User: Which surface of the Micromonospora tail assembly chaperone does this 63-residue minibinder cover?

Target: MDFDLLLDEASPRETVVPLCLNGKLRAEYEAVKARIDERAANADDGGGGGLDGDDRMASRTAKPEPDLEQPVLDDLVEKMRAHTVPFKLRALGRQEWADLFSKYPPREDRQTGKRDPRDTMGVNATDFFPALVRASVFEPAMTPERWVKLDKVLSDAQFDKLATAAWLLNRVEEDVPFSLSGSPATPT

Starting binder: SGRRFESEEEAVRWLLRKVRKYDRYLEEAGGFANYDEAFDADPDVGEEYEEFKEVLLRLFRRR

Here is the predicted structure of the unmutated complex.
């Protein structure tokens, strides 16, 4: 294989982080699901109709009859799907990583000279991770205005999914799923 | 010595939560120059901070 051809086809690692940006729909889903789960738990206490549930028609599905709110839950899932954004992230090149890292030097207290305890390894940990997320997301196309709007609606948990994915893309290399020498691969 | 995680994902999520915790904690203490007083008031925070430093060193070190 021509190495120049391989380089022409090369691309950074990518991953997808789906986030539902409609918290109201998520809350409605959680409420309906909780009611369904509670009713299922209460039905097990009664044990009622166990022998009736063994007839041929009931056993065709091999499952209990769907909860009366199951169609509502199914509809909410479809609505949540329509409000879920598949954020696509890609790894940074080595120079891009170095440039990003250098933009966020560790903080020091001007009066005492003490380094901020969060910044022990020489980077502003508070600002680095948001910057890494912004540098890593390539789809949807993001503008500064879109980042401002998104930052207002993201929870800490949702931000952490993006930041963790961005970190893993750059810092963890998965082994190839094959051996070049016929020997078992050893993780590094 | 040091907190163990089952995966780097867990370690990163833990780190992100602690950065936010320390943002609030240091703000309440009047800045990180007053961090030593917080250690004296809450020894559990001091132990956690040493774990945080170890995790941060691990995550930012190239493998």
């Amino acid at each position: 294989m021509d190495f120049d051809l391989l380089l022409d086809e090369a691309s950074p690692r990518e991953t997808v982080v789906p986030l539902c940006l409609n918290g109201k729909l998520r809350a409605e889903y959680e409420a309906v699901k909780a009611r369904i789960d509670e009713r299922a738990a209460n039905a097990d206490d009664g044990g009622g109709g166990g022998l009736d549930g063994d007839d041929r028609m009931a056993s065709r599905t091999a499952k209990p009859e769907p909860d009366l709110e199951q169609p509502v839950l199914d509809d909410l899932v479809e609505k949540m799907r329509a409000h879920t954004v598949p954020f696509k992230l890609r790894a940074l090149g080595r120079q891009e990583w170095a440039d990003l890292f250098s933009k966020y030097p560790p903080r020091e207290d001007r009066q005492t000279g003490k380094r901020d305890p969060r910044d022990t390894m020489g980077v502003n940990a508070t600002d680095f991770f948001p910057a890494l997320v912004r540098a890593s997301v390539f789809e949807p196309a993001m503008t500064p205005e879109r980042w401002v709007k998104l930052d207002k609606v993201l929870s800490d948990a949702q931000f952490d999914k993006l930041a963790t994915a961005a970190w893993l893309l750059n810092r963890v290399e998965e082994d190839v799923p094959f051996s070049l020498s016929g020997s078992p691969a050893t993780p590094t | 010595s040091g907190r163990r995680f089952e995966s780097e994902e867990e370690a990163v999520r833990w780190l992100l939560r602690k950065v936010r915790k320390y943002d609030r904690y240091l703000e309440e203490a009047g800045g990180f120059a007053n961090y030593d007083e917080a250690f004296d008031a809450d020894p559990d925070v001091g132990e956690e901070y040493e774990e945080f430093k170890e995790v941060l060193l691990r995550l930012f070190r190239r493998r």

Expert: It covers a helical face, including target residues F129, D156 and W167, and a neighbouring loop around R118. Residues numbered above 100 are always the target's, and the others I name are the binder's. However plausible, the structures and binding effects here are computed, not measured.

User: Is predicted binding better after K53S, or not?

Expert: Not better; about unchanged, so the starting design remains the current lead. K53 in binder helix 3 rests against target T120, which the shorter serine only grazes. That contact seems to matter little.

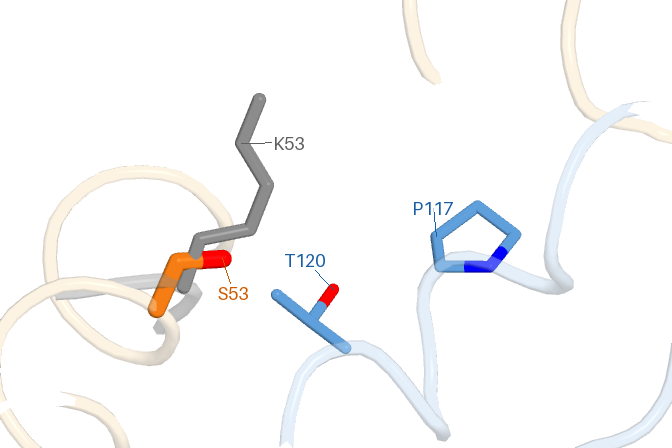
K53S near target P117 and T120, with the old side chain gray, the new one orange and target residues blue. Dashes in these pictures mark polar contacts in a single prediction; the discussion ignores those that don't recur across predictions.

User: Should Y22F be avoided?

Expert: No, it boosts predicted binding and becomes the current lead. Either ring in helix 1 lies against target R118, so only the hydroxyl goes. Elsewhere, binder F32 and A33 gain contacts with R107, D109 and K114, suggesting a better fit along the target loop.

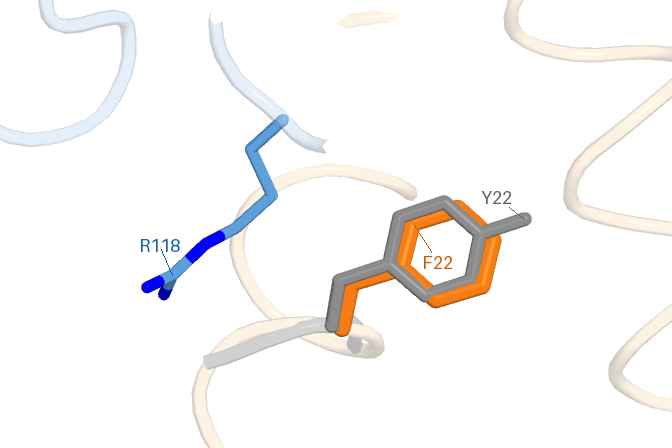
Y22F beside target R118.

User: Up, down or flat: expected binding after D23K?

Expert: Far down. D23 in helix 1 forms a salt bridge with target R118 and a hydrogen bond with T126. The mutant cannot be placed reliably, but lysine would presumably repel the arginine that aspartate attracts.

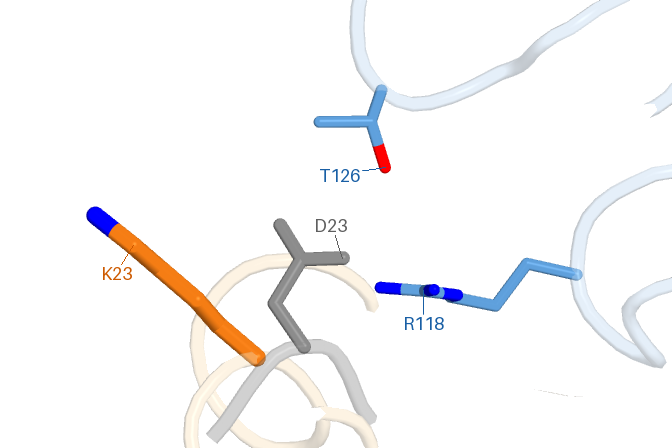
D23K laid onto the earlier design's pose, with target R118 and T126.

User: Would ordering L26E give me a better binder than I have now?

Expert: No, a worse one is predicted. Leucine in helix 1 sits against target P117 and R118. Glutamate pairs with R118 but approaches the negatively charged D116, and binder F32 loses its loop contacts. Those costs probably outweigh the new salt bridge.

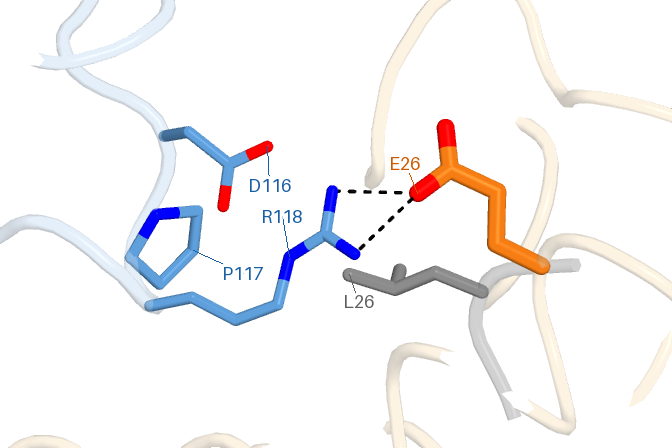
L26E with target D116, P117 and R118.

User: Before I put L16Y on the order sheet, does it hurt binding?

Expert: Yes, predicted binding suffers badly. L16 in helix 1 nestles among target F129, D160 and A163. Tyrosine may be too bulky for that space, though the mutant gives no dependable arrangement to inspect.

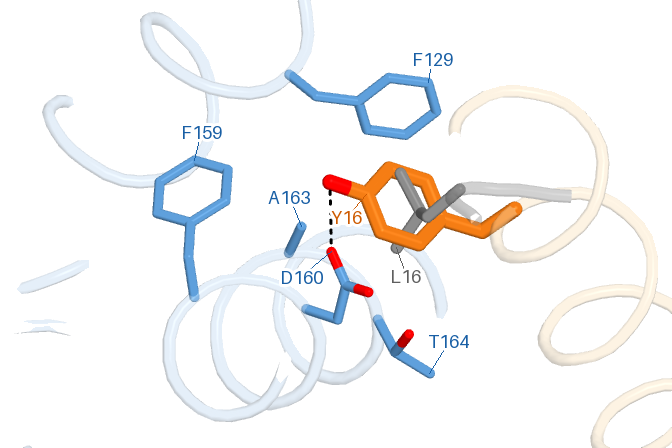
L16Y among target F129, F159, D160, A163 and T164.

User: Does the L56V mutant bind more tightly than the current lead?

Expert: Yes, it is predicted to, and it takes over. Leucine in helix 3 touches target M121, while valine touches both T120 and M121. The compact, branched side chain may seat the loop better, despite contacts lost along binder helix 1.

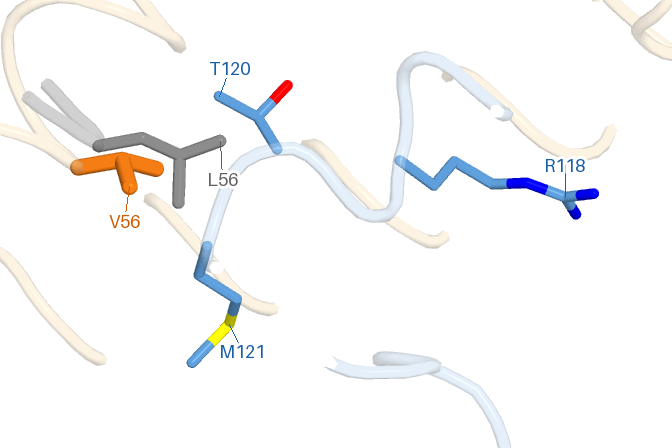
L56V near target R118, T120 and M121.

User: Is modelled binding better after Y35D, or not?

Expert: No, it's worse. Tyrosine in helix 2 leans on target K114 and P117. Aspartate still touches P117 and forms a salt bridge with K114, but contacts shift elsewhere, with binder V56 losing T120. The charge pair apparently cannot compensate.

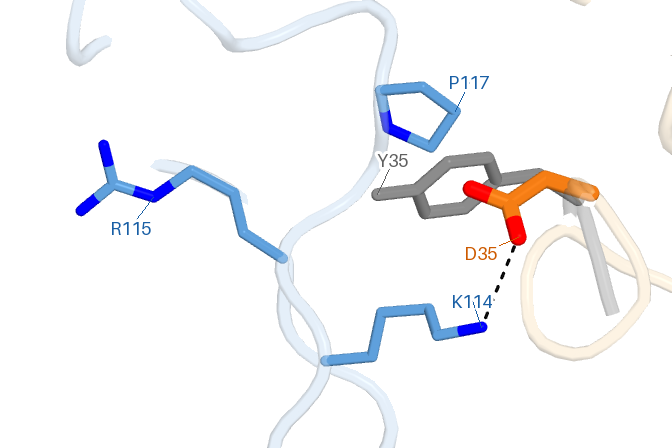
Y35D with target K114, R115 and P117.

User: Should I avoid D23Y?

Expert: Yes, predicted binding drops sharply. Tyrosine lies against target R118 but gives up the salt bridge, and binder A33 loses its backbone hydrogen bond to K114. Together with D23K, this points to a need for negative charge here.

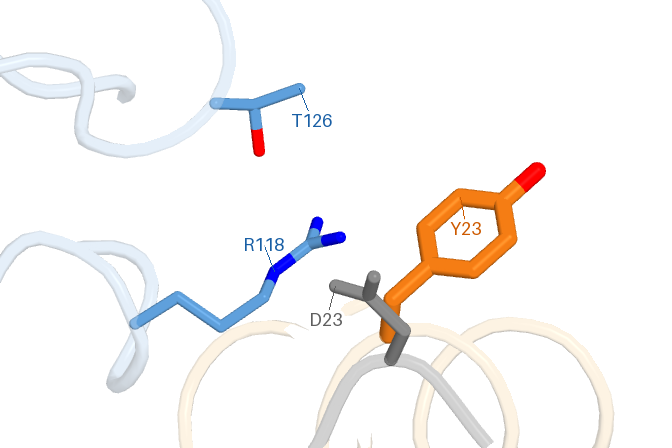
D23Y beside target R118 and T126.

User: After N34S, is binding up, down or flat?

Expert: Up in the predictions, so N34S joins Y22F and L56V in the current lead. Asparagine in this binder loop has no consistent partner, whereas serine meets target Q111. Its small size may let the loops settle together, though other contacts come and go too.

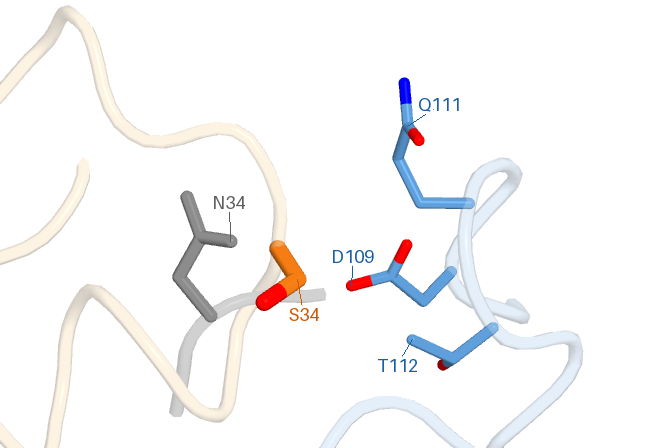
N34S near target D109, Q111 and T112.

User: Would I get a better binder by ordering F60I?

Expert: No, expect a worse one. F60, just beyond helix 3, rests against target W167. Isoleucine merely brushes M121, and binder E8 loses its hydrogen bond to W167. Reaching the tryptophan seems to take a broad aromatic ring.

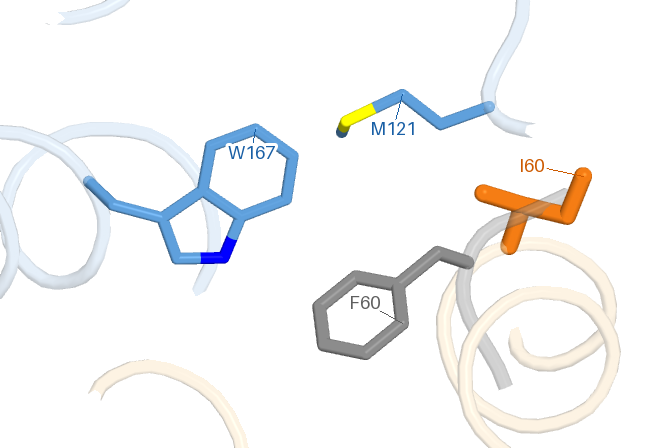
F60I with target M121 and W167.

User: Before I order Y49F, does it harm binding?

Expert: No, it is predicted to be essentially neutral, and Y49 stays. Both rings in helix 3 contact target P117, so the hydroxyl looks dispensable.

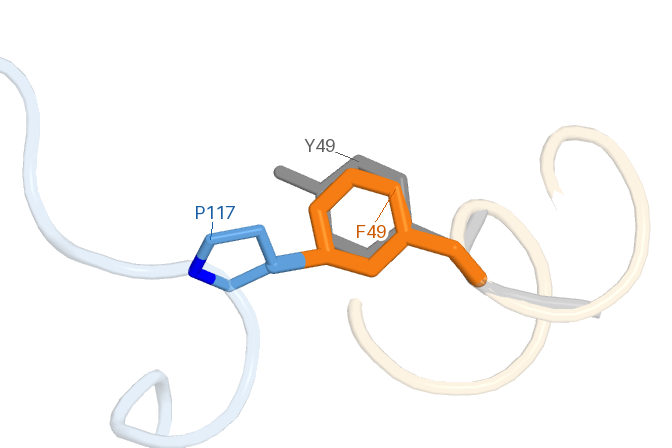
Y49F beside target P117.

User: Does the F22Y mutant hold the target more tightly than the current lead?

Expert: No, modelled binding is much weaker. Both rings touch target R118, so the contacts don't explain the gap. The direction agrees with Y22F, and partly burying a polar hydroxyl is one possible cost.

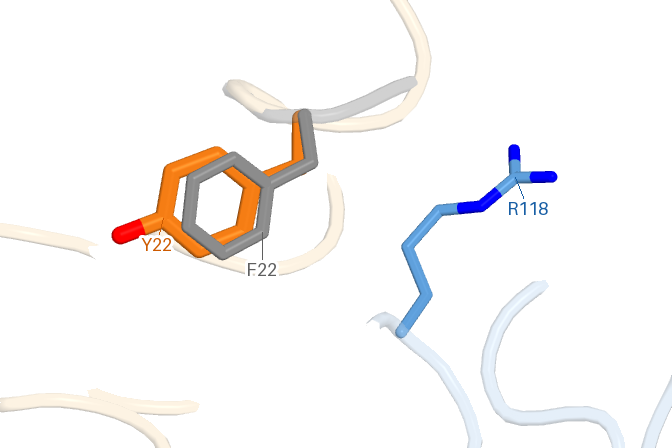
F22Y beside target R118.

User: Does R62E improve predicted binding, or not?

Expert: It leaves it about the same, so R62 stays. Neither residue in the binder's tail keeps in contact with the target, which probably explains why reversing the charge is tolerated.

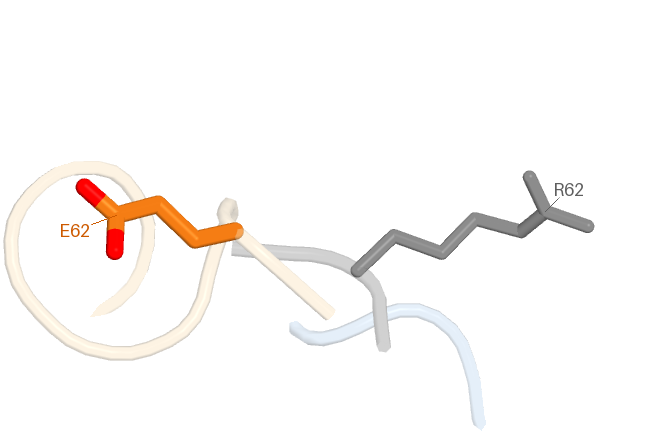
R62E, with the old binder laid onto the new pose and no target residue close enough to draw.

User: Is R24V a replacement to avoid?

Expert: Yes, computed binding falls steeply. R24 in helix 1 forms a salt bridge with target D156, while the short, uncharged valine finds no partner. Binder E8 and L15 also lose contacts, suggesting that the bridge helps anchor the whole helix.

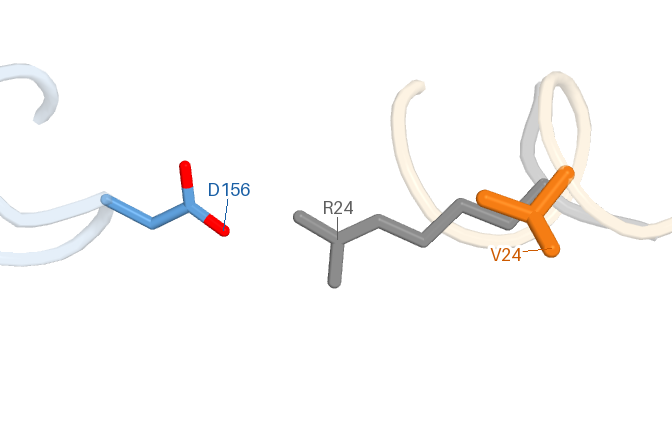
R24V beside target D156.

User: Up, down or flat for binding with F60R?

Expert: Down by a lot, as modelled. Arginine hydrogen-bonds to the backbone of target T120 and touches M121, but lacks phenylalanine's contact with W167. As with isoleucine, losing that aromatic pairing is the likely cost.

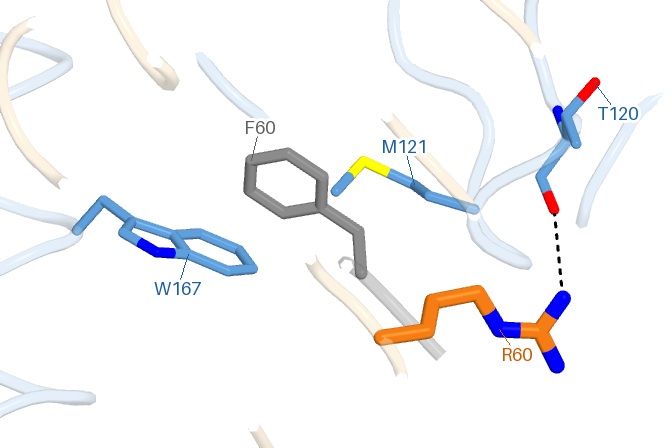
F60R with target T120, M121 and W167.

User: Would ordering S34L improve on my present binder?

Expert: No, it is predicted to be far worse. Serine's contact with target Q111 disappears, as does the backbone hydrogen bond from binder Y35 to D109. Like asparagine, leucine may be too large to tuck in here.

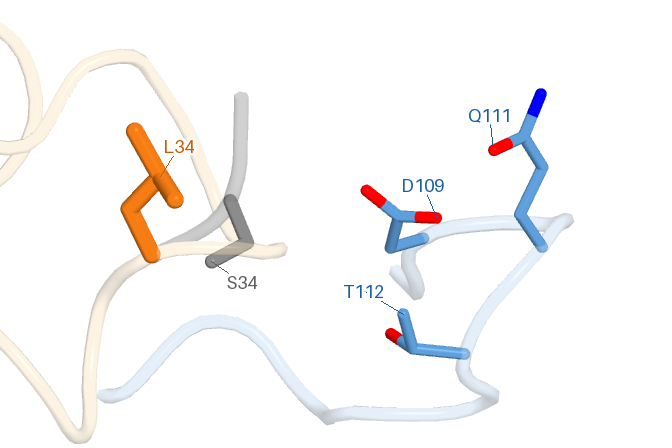
S34L near target D109, Q111 and T112.

User: Before Y35N goes on the order sheet, would binding suffer?

Expert: No, expected binding is about level, and Y35 stays. In the current lead, tyrosine touches target D109, D116 and P117, with hydrogen bonds to the first two. Asparagine keeps only the bond to D116. That may suffice, and aspartate's poorer showing could reflect placing an acid near these acidic residues.

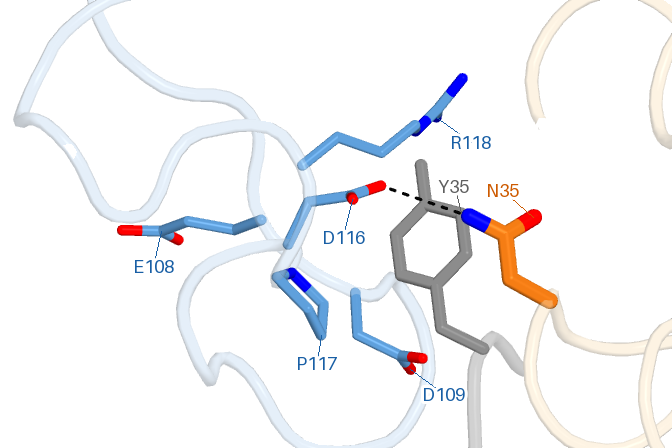
Y35N among target E108, D109, D116, P117 and R118.

User: Does the E8F mutant bind more tightly than the current lead?

Expert: No, predicted binding is essentially unchanged, so E8 stays. Both residues in helix 1 contact target L168 and V172. Phenylalanine forfeits the hydrogen bond to W167, perhaps offset by a better match to those nonpolar neighbours.

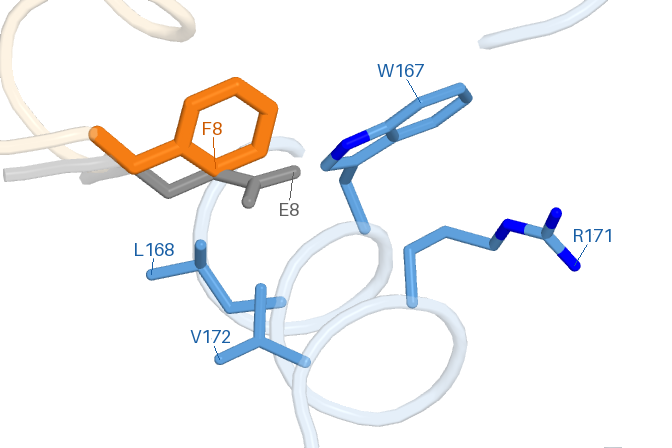
E8F with target W167, L168, R171 and V172.

User: Which design ranks best overall?

Expert: The Y22F/N34S/L56V mutant, which has a confidently modelled interface and is predicted to bind far better than the start.

Final binder: SGRRFESEEEAVRWLLRKVRKFDRYLEEAGGFASYDEAFDADPDVGEEYEEFKEVVLRLFRRR

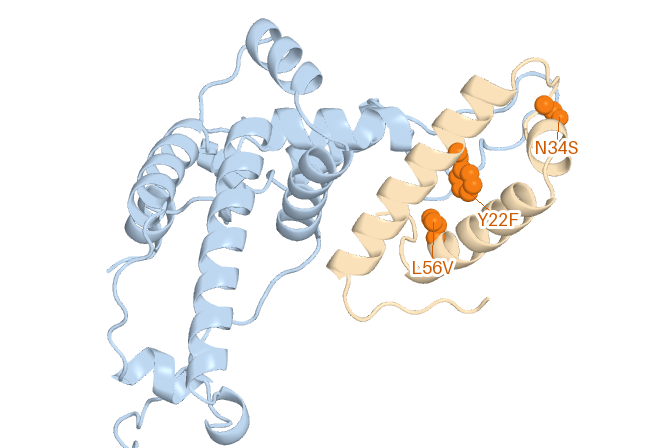
The final complex, with the target pale blue, the binder pale orange and the Y22F/N34S/L56V side chains as orange spheres.

User: What does this target want from a binder?

Expert: The predictions favor a helix 1 that combines close nonpolar packing with matched charges: leucine at 16 against target F129 and A163, phenylalanine at 22 and aspartate at 23 against R118, leucine at 26 alongside, and arginine at 24 facing D156. Along the target loop, they favor a small serine at 34, an uncharged hydrogen-bond donor at 35 near D116, and a compact valine at 56 against T120 and M121. An aromatic ring at 60 suits target W167. Binder positions 8, 49, 53 and 62 tolerate the replacements tried.

They disfavor extra bulk at 16 or 34, a ring hydroxyl at 22, acids at 26 or 35, and giving up either the salt bridges at 23 and 24 or the ring at 60.